# Reading a minibinder's interface with a HAD family hydrolase

The starting design is a 78-residue minibinder that lays its first helix against a target helix and pairs its first strand with a target strand. The target is a HAD family hydrolase from the Pseudomonas fluorescens group.

Target sequence: MNTAVIFDAFGTLLKIDGGTHPLREILKLGIEQGRRPKINDAENLLSLPMDLHEAADFFGIHVESNKMAQLQSGLRAELAGIQAYPDGLAAVERLQNAGVKVVLCSNLAKPYAAAIERLYPRLDGYIYSFAIGVIKPGFEIYQQAMQLN

Starting design: MKKEKEIKVLEIALDLLEAELEDVLKGKSKRSGFEFTIILDPDSDKPKKYTFPIDPDDIKKFKKYIKFIKSLIKELKK

Co-folded model of the target and the binder:
């Protein structure tokens, strides 16, 4: 295995400001409709590959078409507002120029992956909880990151 | 060669931590968290893994990790 650096996404390499958290709004709607929250609800948003429609279906929560359009619009706005920290971009460049493997490993809902890959398009690996089915600090997610080297 | 790459990784990590600490001390930090992991000595049976999770205003952790990374660099340069 080569020398490597594994970065977290949001907070470390990427900034996401003041989001409405549209996927979590699905769960709020369920509560307003009388759905009893389950202990794994938040984890399922991060460990299953779901967009807004798929999340509503998975949780069995009815979302009216106007509300779904509002949530989709909010998600697009949140994704468009994601920014890379300039010193994060510089650090990744310096590491890769030094021959160091750079991997991103994140607890992440599916819709956010494209924004990460737009802003950091040439990393040596991308490990997303929604894609592998486990969240950090889960032992398995770090094993996947180490195997990419 | 191998030590040179490990020193370079640690210097880049140090620069990143020092820049963020400076922003925190000036009240200008825009980060909501800070976490990365360095994996060194890849030819070893047990690669050295260092994880640096820092809450955004935890000046003590920044200083602790900066001091730790500096000590690693010093040992590798001996």

Along the binder's helix, V9 and I12 meet a largely hydrophobic patch formed by target A91, L95 and V100, while D15 pairs with target R94. Binder E35, T37 and I39 make backbone hydrogen bonds to target D8, I6 and A4. Between helix and strand, a binder loop passes target Y85 and D87.

All structures and effects here are computed predictions, judged at the interface, and none is measured. Substitutions are always in the binder, and each design is compared with the working design, the best one so far.

## Design 1: D15->E, R31->L

Problem: D15 forms a salt bridge with target R94. R31 forms one with target D87, hydrogen-bonds to the T12 backbone and rests against G11 and Y85. What follows from D15->E and R31->L?

Solution: The pair is expected to reduce affinity sharply and is dropped. E15 keeps its salt bridge, but L31 only grazes target G11 and Y85. Losing arginine's polar contacts is the likelier cause.

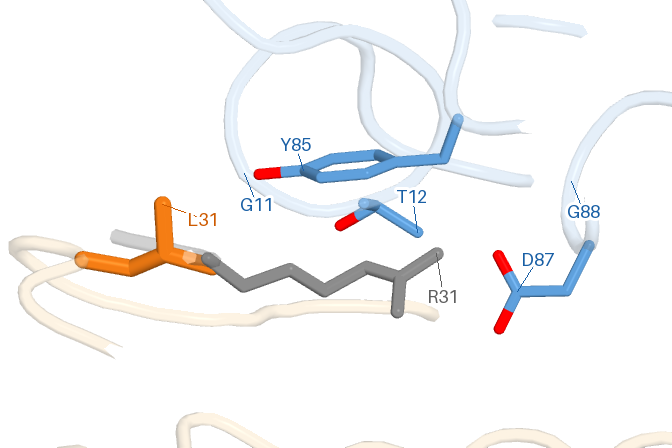
R31->L beside target G11, T12, Y85 and D87, with the old side chain gray, the new one orange and target residues blue. These views use one predicted model apiece and draw its polar contacts as dashes; only those that persist from model to model count as bonds in the text.

## Design 2: P42->T, K49->F

Problem: P42 brushes target M1 and T3, and K49 brushes target Y142. Do P42->T and K49->F matter?

Solution: Predicted affinity holds level, so the working design stands. T42 hydrogen-bonds to target N2 and F49 meets target M146, but these added contacts bring no evident benefit.

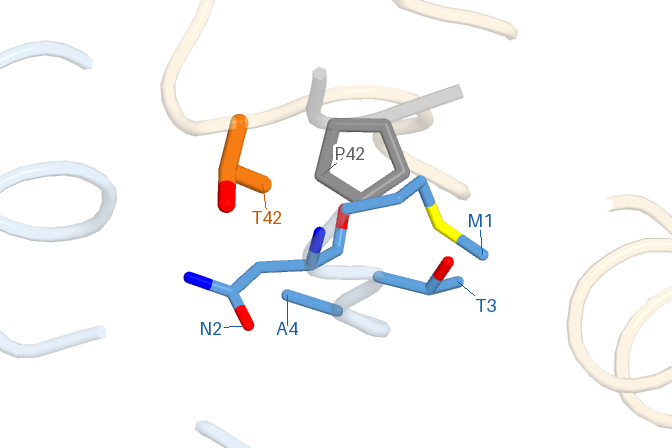
P42->T with target M1, N2, T3 and A4.

## Design 3: K2->Q, E6->N, K30->S, F34->L

Problem: K2 has no lasting contact, E6 and F34 graze target T3 and T12 respectively, and K30's backbone hydrogen-bonds to target Y85. How do K2->Q, E6->N, K30->S and F34->L fare?

Solution: Together they are expected to enhance affinity, and all four enter the working design. Q2 and N6 hydrogen-bond to target T3, while S30 and L34 behave like their predecessors. The neutral amides may suit threonine's hydroxyl, though no substitution can be credited alone.

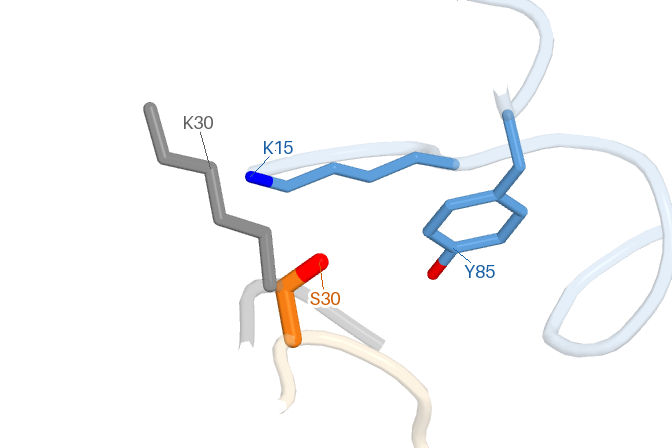
K30->S with target K15 and Y85.

## Design 4: V9->A, T51->D

Problem: V9 nestles against target T3, L95 and V100, while T51 makes no regular contact. What do V9->A and T51->D do?

Solution: Little change in affinity is expected, and neither is kept. A9 reaches only target V100, and D51 stays uninvolved. A new salt bridge between binder E35 and target K136 may offset the lost packing.

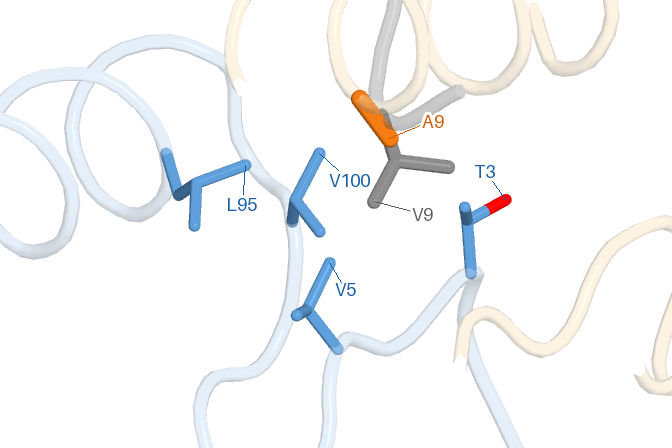
V9->A with target T3, V5, L95 and V100.

## Design 5: K5->Y, R31->Q

Problem: K5 lies along target T3, G99 and V100, hydrogen-bonding to the G99 backbone. R31 engages target T12, Y85 and D87. Can K5->Y and R31->Q fill these roles?

Solution: A steep fall in affinity is predicted, and the pair is discarded. The model cannot place this binder reliably, so its contacts are unknown. As in design 1, removing the positive charge beside target D87 is a plausible cause.

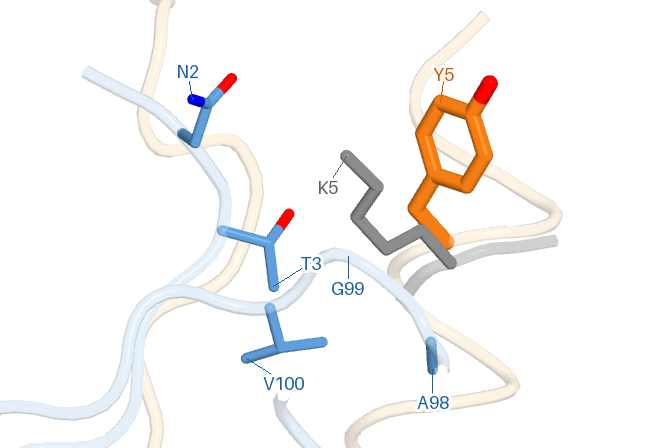
K5->Y overlaid on the earlier design's pose, with target T3, G99 and V100.

## Design 6: L34->I, F36->H, P42->E, Y50->R

Problem: L34 grazes target T12, F36 sits on target V5 and F7, P42 meets target M1 and N2, and Y50 has no regular partner. What comes of L34->I, F36->H, P42->E and Y50->R?

Solution: This set is expected to reduce affinity greatly and is rejected. H36 retains target F7 but loses V5, I34 stays marginal, and neither E42 nor R50 holds a contact. Polar histidine may suit the hydrophobic strand poorly, though the losses at position 42 could contribute.

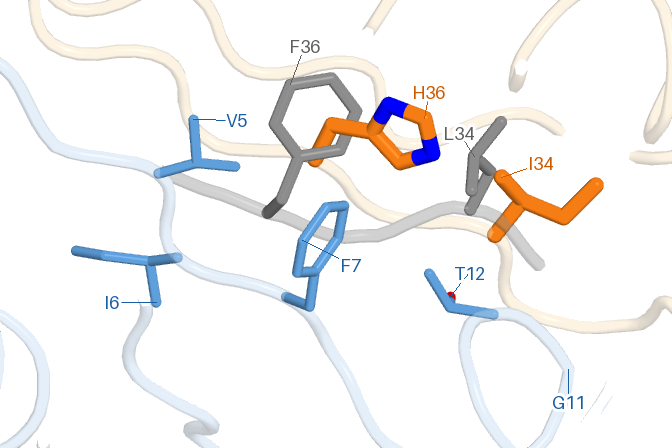
F36->H and L34->I with target V5, F7, G11 and T12.

## Design 7: Q2->H, F68->W

Problem: Q2 hydrogen-bonds to target T3, and F68, in the second helix, has no lasting target contact. Where do Q2->H and F68->W lead?

Solution: The pair is expected to reduce affinity, so it is set aside. H2 loses the bond and just skims target N2, while W68 finds no partner. The lost bond could matter, as could the bulkier ring's effect on the binder's fold.

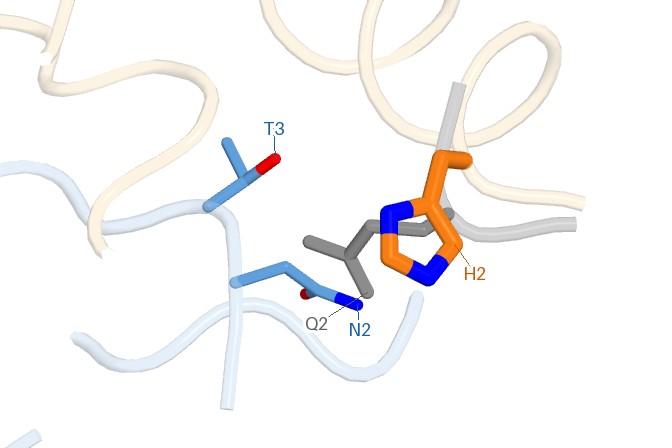
Q2->H with target N2 and T3.

## Design 8: S30->W, L34->S

Problem: S30 bonds to target Y85 through its backbone, and L34 lightly contacts target T12. What happens with S30->W and L34->S?

Solution: Expected affinity drops steeply, and neither is retained. No dependable binding arrangement emerges. The old contacts explain little, though tryptophan might crowd the loop or serine might loosen the start of the strand.

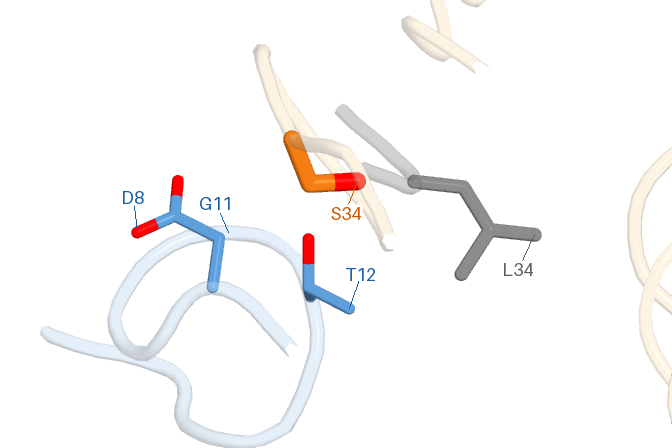
L34->S overlaid on the earlier design's pose, with target D8, G11 and T12.

## Design 9: D15->P, F36->M

Problem: D15 pairs with target R94, and F36 covers target V5 and F7. How does the interface respond to D15->P and F36->M?

Solution: The two are expected to reduce affinity heavily and are dropped. M36 preserves phenylalanine's partners, whereas P15 loses the salt bridge. Proline also lacks the backbone NH that a helix needs, making it the stronger suspect.

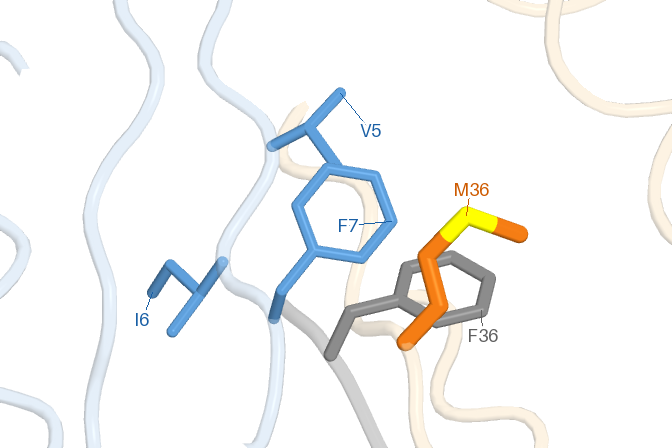
F36->M with target V5, I6 and F7.

## Design 10: S32->D, L40->V

Problem: S32 skims target G11 and Y85, and L40 skims target T3. What is the effect of S32->D and L40->V?

Solution: A large loss of affinity is predicted, and the working design stays. D32 grazes only target G11, V40 loses contact, and binder F36 slips off target V5. Aspartate may be unwelcome near the target's acidic D8 and D87, but the contacts do not settle the cause.

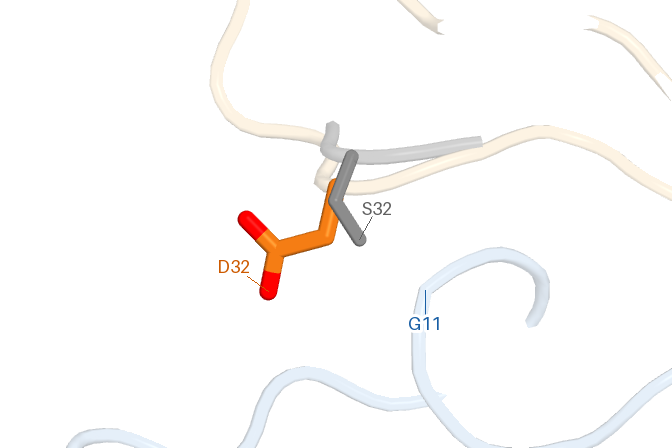
S32->D with target G11.

## Design 11: L34->M, F52->Y

Problem: L34 sits at the edge of target T12, and F52 has no regular target partner. What should L34->M and F52->Y bring?

Solution: They are expected to reduce affinity and are not kept. M34 settles more closely against target T12, Y52 remains uninvolved, and binder R31 gains a hydrogen bond to the target G11 backbone. These contacts do not explain the decline.

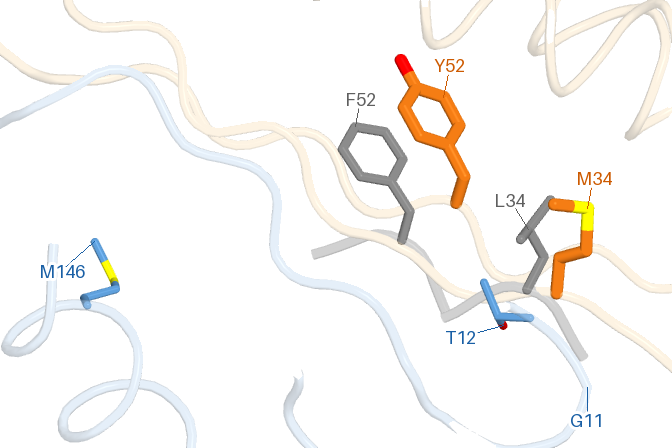
L34->M and F52->Y with target G11, T12 and M146.

## Design 12: I12->T, S32->K

Problem: I12 fits among target A91, R94 and L95, while S32 brushes target G11 and Y85. How do I12->T and S32->K compare?

Solution: Predicted affinity falls, so both are dropped. T12 on the binder keeps isoleucine's partners and adds a hydrogen bond to target R94, while K32 loses contact. The bond may not repay the loss of hydrophobic surface.

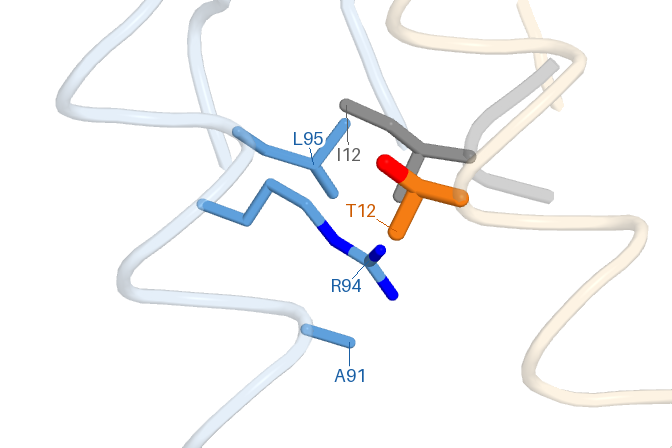
I12->T with target A91, R94 and L95.

## Design 13: I12->F, G33->T, L34->D, K64->I

Problem: I12 lies against target A91, R94 and L95. G33 grazes target G11 and T12, L34 grazes target T12, and K64 has no lasting contact. What results from I12->F, G33->T, L34->D and K64->I?

Solution: The combination is expected to reduce affinity severely and is discarded. Its position on the target is uncertain. Phenylalanine could be too large between the helices, or aspartate ill suited near target D8, but neither is tested alone.

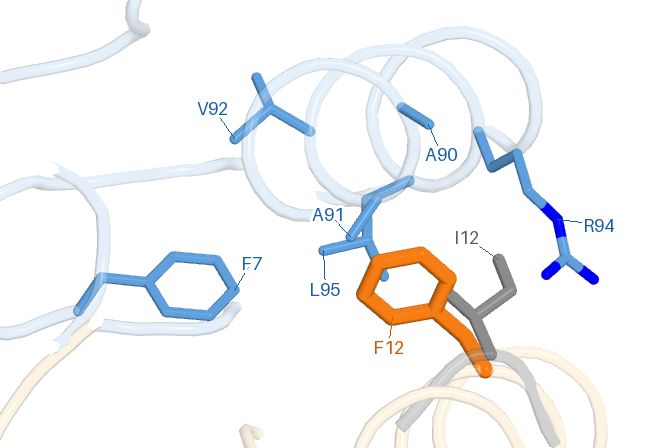
I12->F overlaid on the earlier design's pose, with target F7, A91, R94 and L95.

## Design 14: K8->Q, V9->E, P42->Y, F68->L

Problem: K8 sits near the similarly charged target R94, V9 contacts target T3, L95 and V100, P42 meets target M1 and N2, and F68 has no target partner. What about K8->Q, V9->E, P42->Y and F68->L?

Solution: Affinity is expected to fall sharply, and none is adopted. Q8 meets target A98, Y42 spreads over target residues including N2 and M146, and L68 stays uninvolved. E9 hydrogen-bonds to target T3 but lies against V5, L95 and V100, where burying a charge may outweigh the gains.

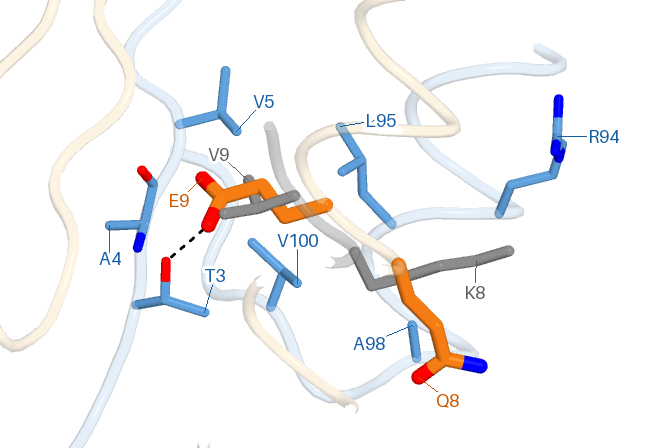
V9->E and K8->Q with target V5, R94, L95, A98 and V100.

## Design 15: E20->R, D41->L

Problem: E20 lies near target D87, which is also negative, and D41 has no lasting contact. What do E20->R and D41->L change?

Solution: The pair is expected to enhance affinity, and both join the working design. R20 forms a salt bridge with target D87, leans on Y85 and hydrogen-bonds to the G11 and T12 backbones. L41 covers target M1, N2 and T3. Turning repulsion into attraction and adding packing may both help, although binder N6 and S30 lose their hydrogen bonds.

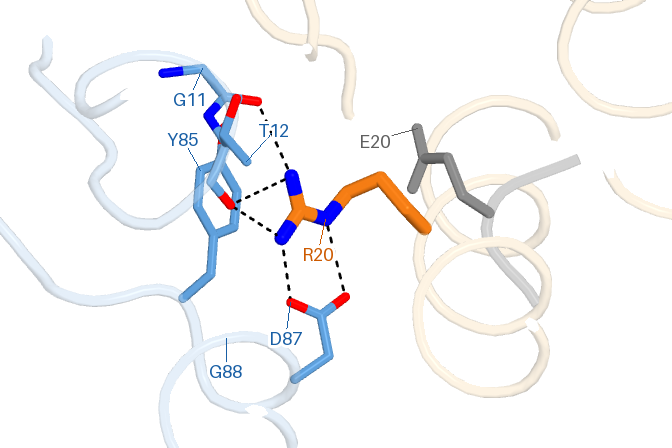
E20->R with target G11, T12, Y85 and D87.

## Design 16: K5->I, V9->A, G33->P, F62->Y

Problem: K5 touches target T3 and V100, V9 touches target L95 and V100, G33 skims target F10 to T12, and F62 has no target partner. How do K5->I, V9->A, G33->P and F62->Y fare?

Solution: Expected affinity is essentially unchanged, so the working design stands. I5 keeps target T3, A9 keeps target V100, P33 remains marginal and Y62 stays uninvolved. As in design 4, alanine appears tolerable at position 9.

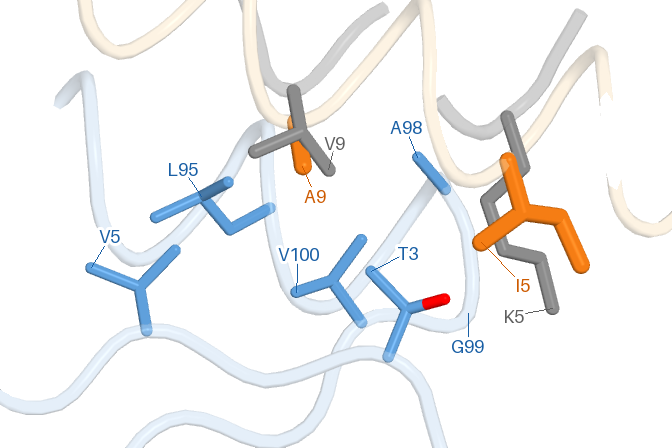
K5->I and V9->A with target T3, L95 and V100.

## Design 17: T37->S, P47->Q

Problem: T37 pairs backbones with target I6, and P47 rests on target M1. Do T37->S and P47->Q shift anything?

Solution: No clear change in affinity is expected, and neither is kept. Both contacts survive, probably because strand pairing does not need threonine's methyl group and glutamine can also lie against methionine.

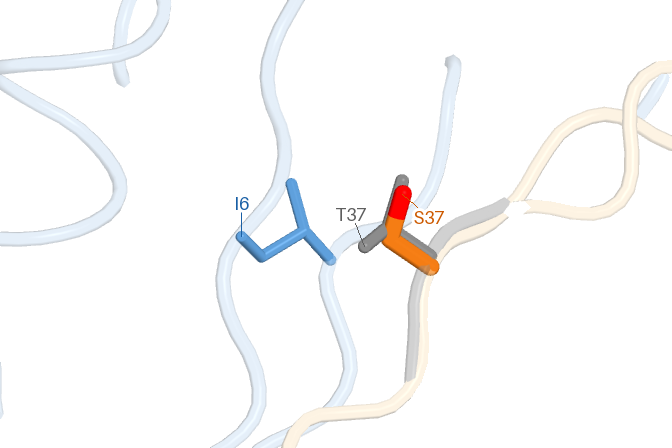
T37->S with target I6.

## Design 18: Q2->L, I38->T

Problem: Q2 hydrogen-bonds to target T3, and I38 grazes target A4 and V5. What follows from Q2->L and I38->T?

Solution: Predicted affinity stays about level, and the working design remains. L2 loses the bond, while T38 keeps the same light contacts. The bond thus seems dispensable here, which cautions against blaming its loss alone for design 7.

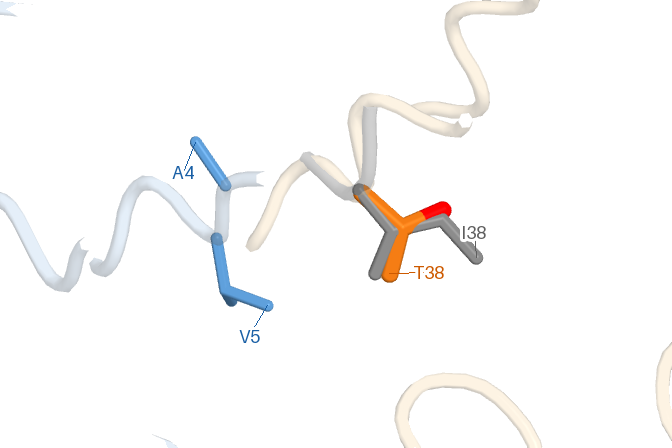
I38->T with target A4 and V5.

## What this target wants from a binder

Design 15 is the best overall, carrying K2->Q, E6->N, E20->R, K30->S, F34->L and D41->L. Its interface is modelled with confidence, and it is expected to enhance affinity greatly over the start.

Final design: MQKEKNIKVLEIALDLLEARLEDVLKGKSSRSGLEFTIILLPDSDKPKKYTFPIDPDDIKKFKKYIKFIKSLIKELKK

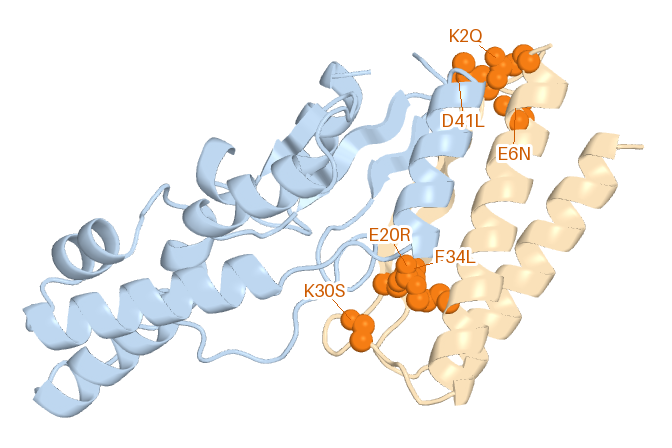
The final complex, with the target pale blue, the binder pale orange and side chains that differ from the start as orange spheres.

The predictions favor a binder strand that pairs with the target's through the backbones of positions 35, 37 and 39, with a large hydrophobic residue at 36 over target V5 and F7. Leucine at 41 suits the target's first residues. On the helix, they favor isoleucine at 12, a small nonpolar residue at 9 and an acid at 15 facing target R94.

They also favor arginine beside target D87, Y85 and the G11 to T12 backbone. R31 fills that role at the start, and R20 fills it in the final model. Positions 2, 37, 38 and 47 appear more forgiving.

The predictions argue against an acid near target D87, a charge buried at position 9, proline at 15, and a polar or bulky replacement at 12. Because substitutions always come in groups, each of these preferences remains an inference.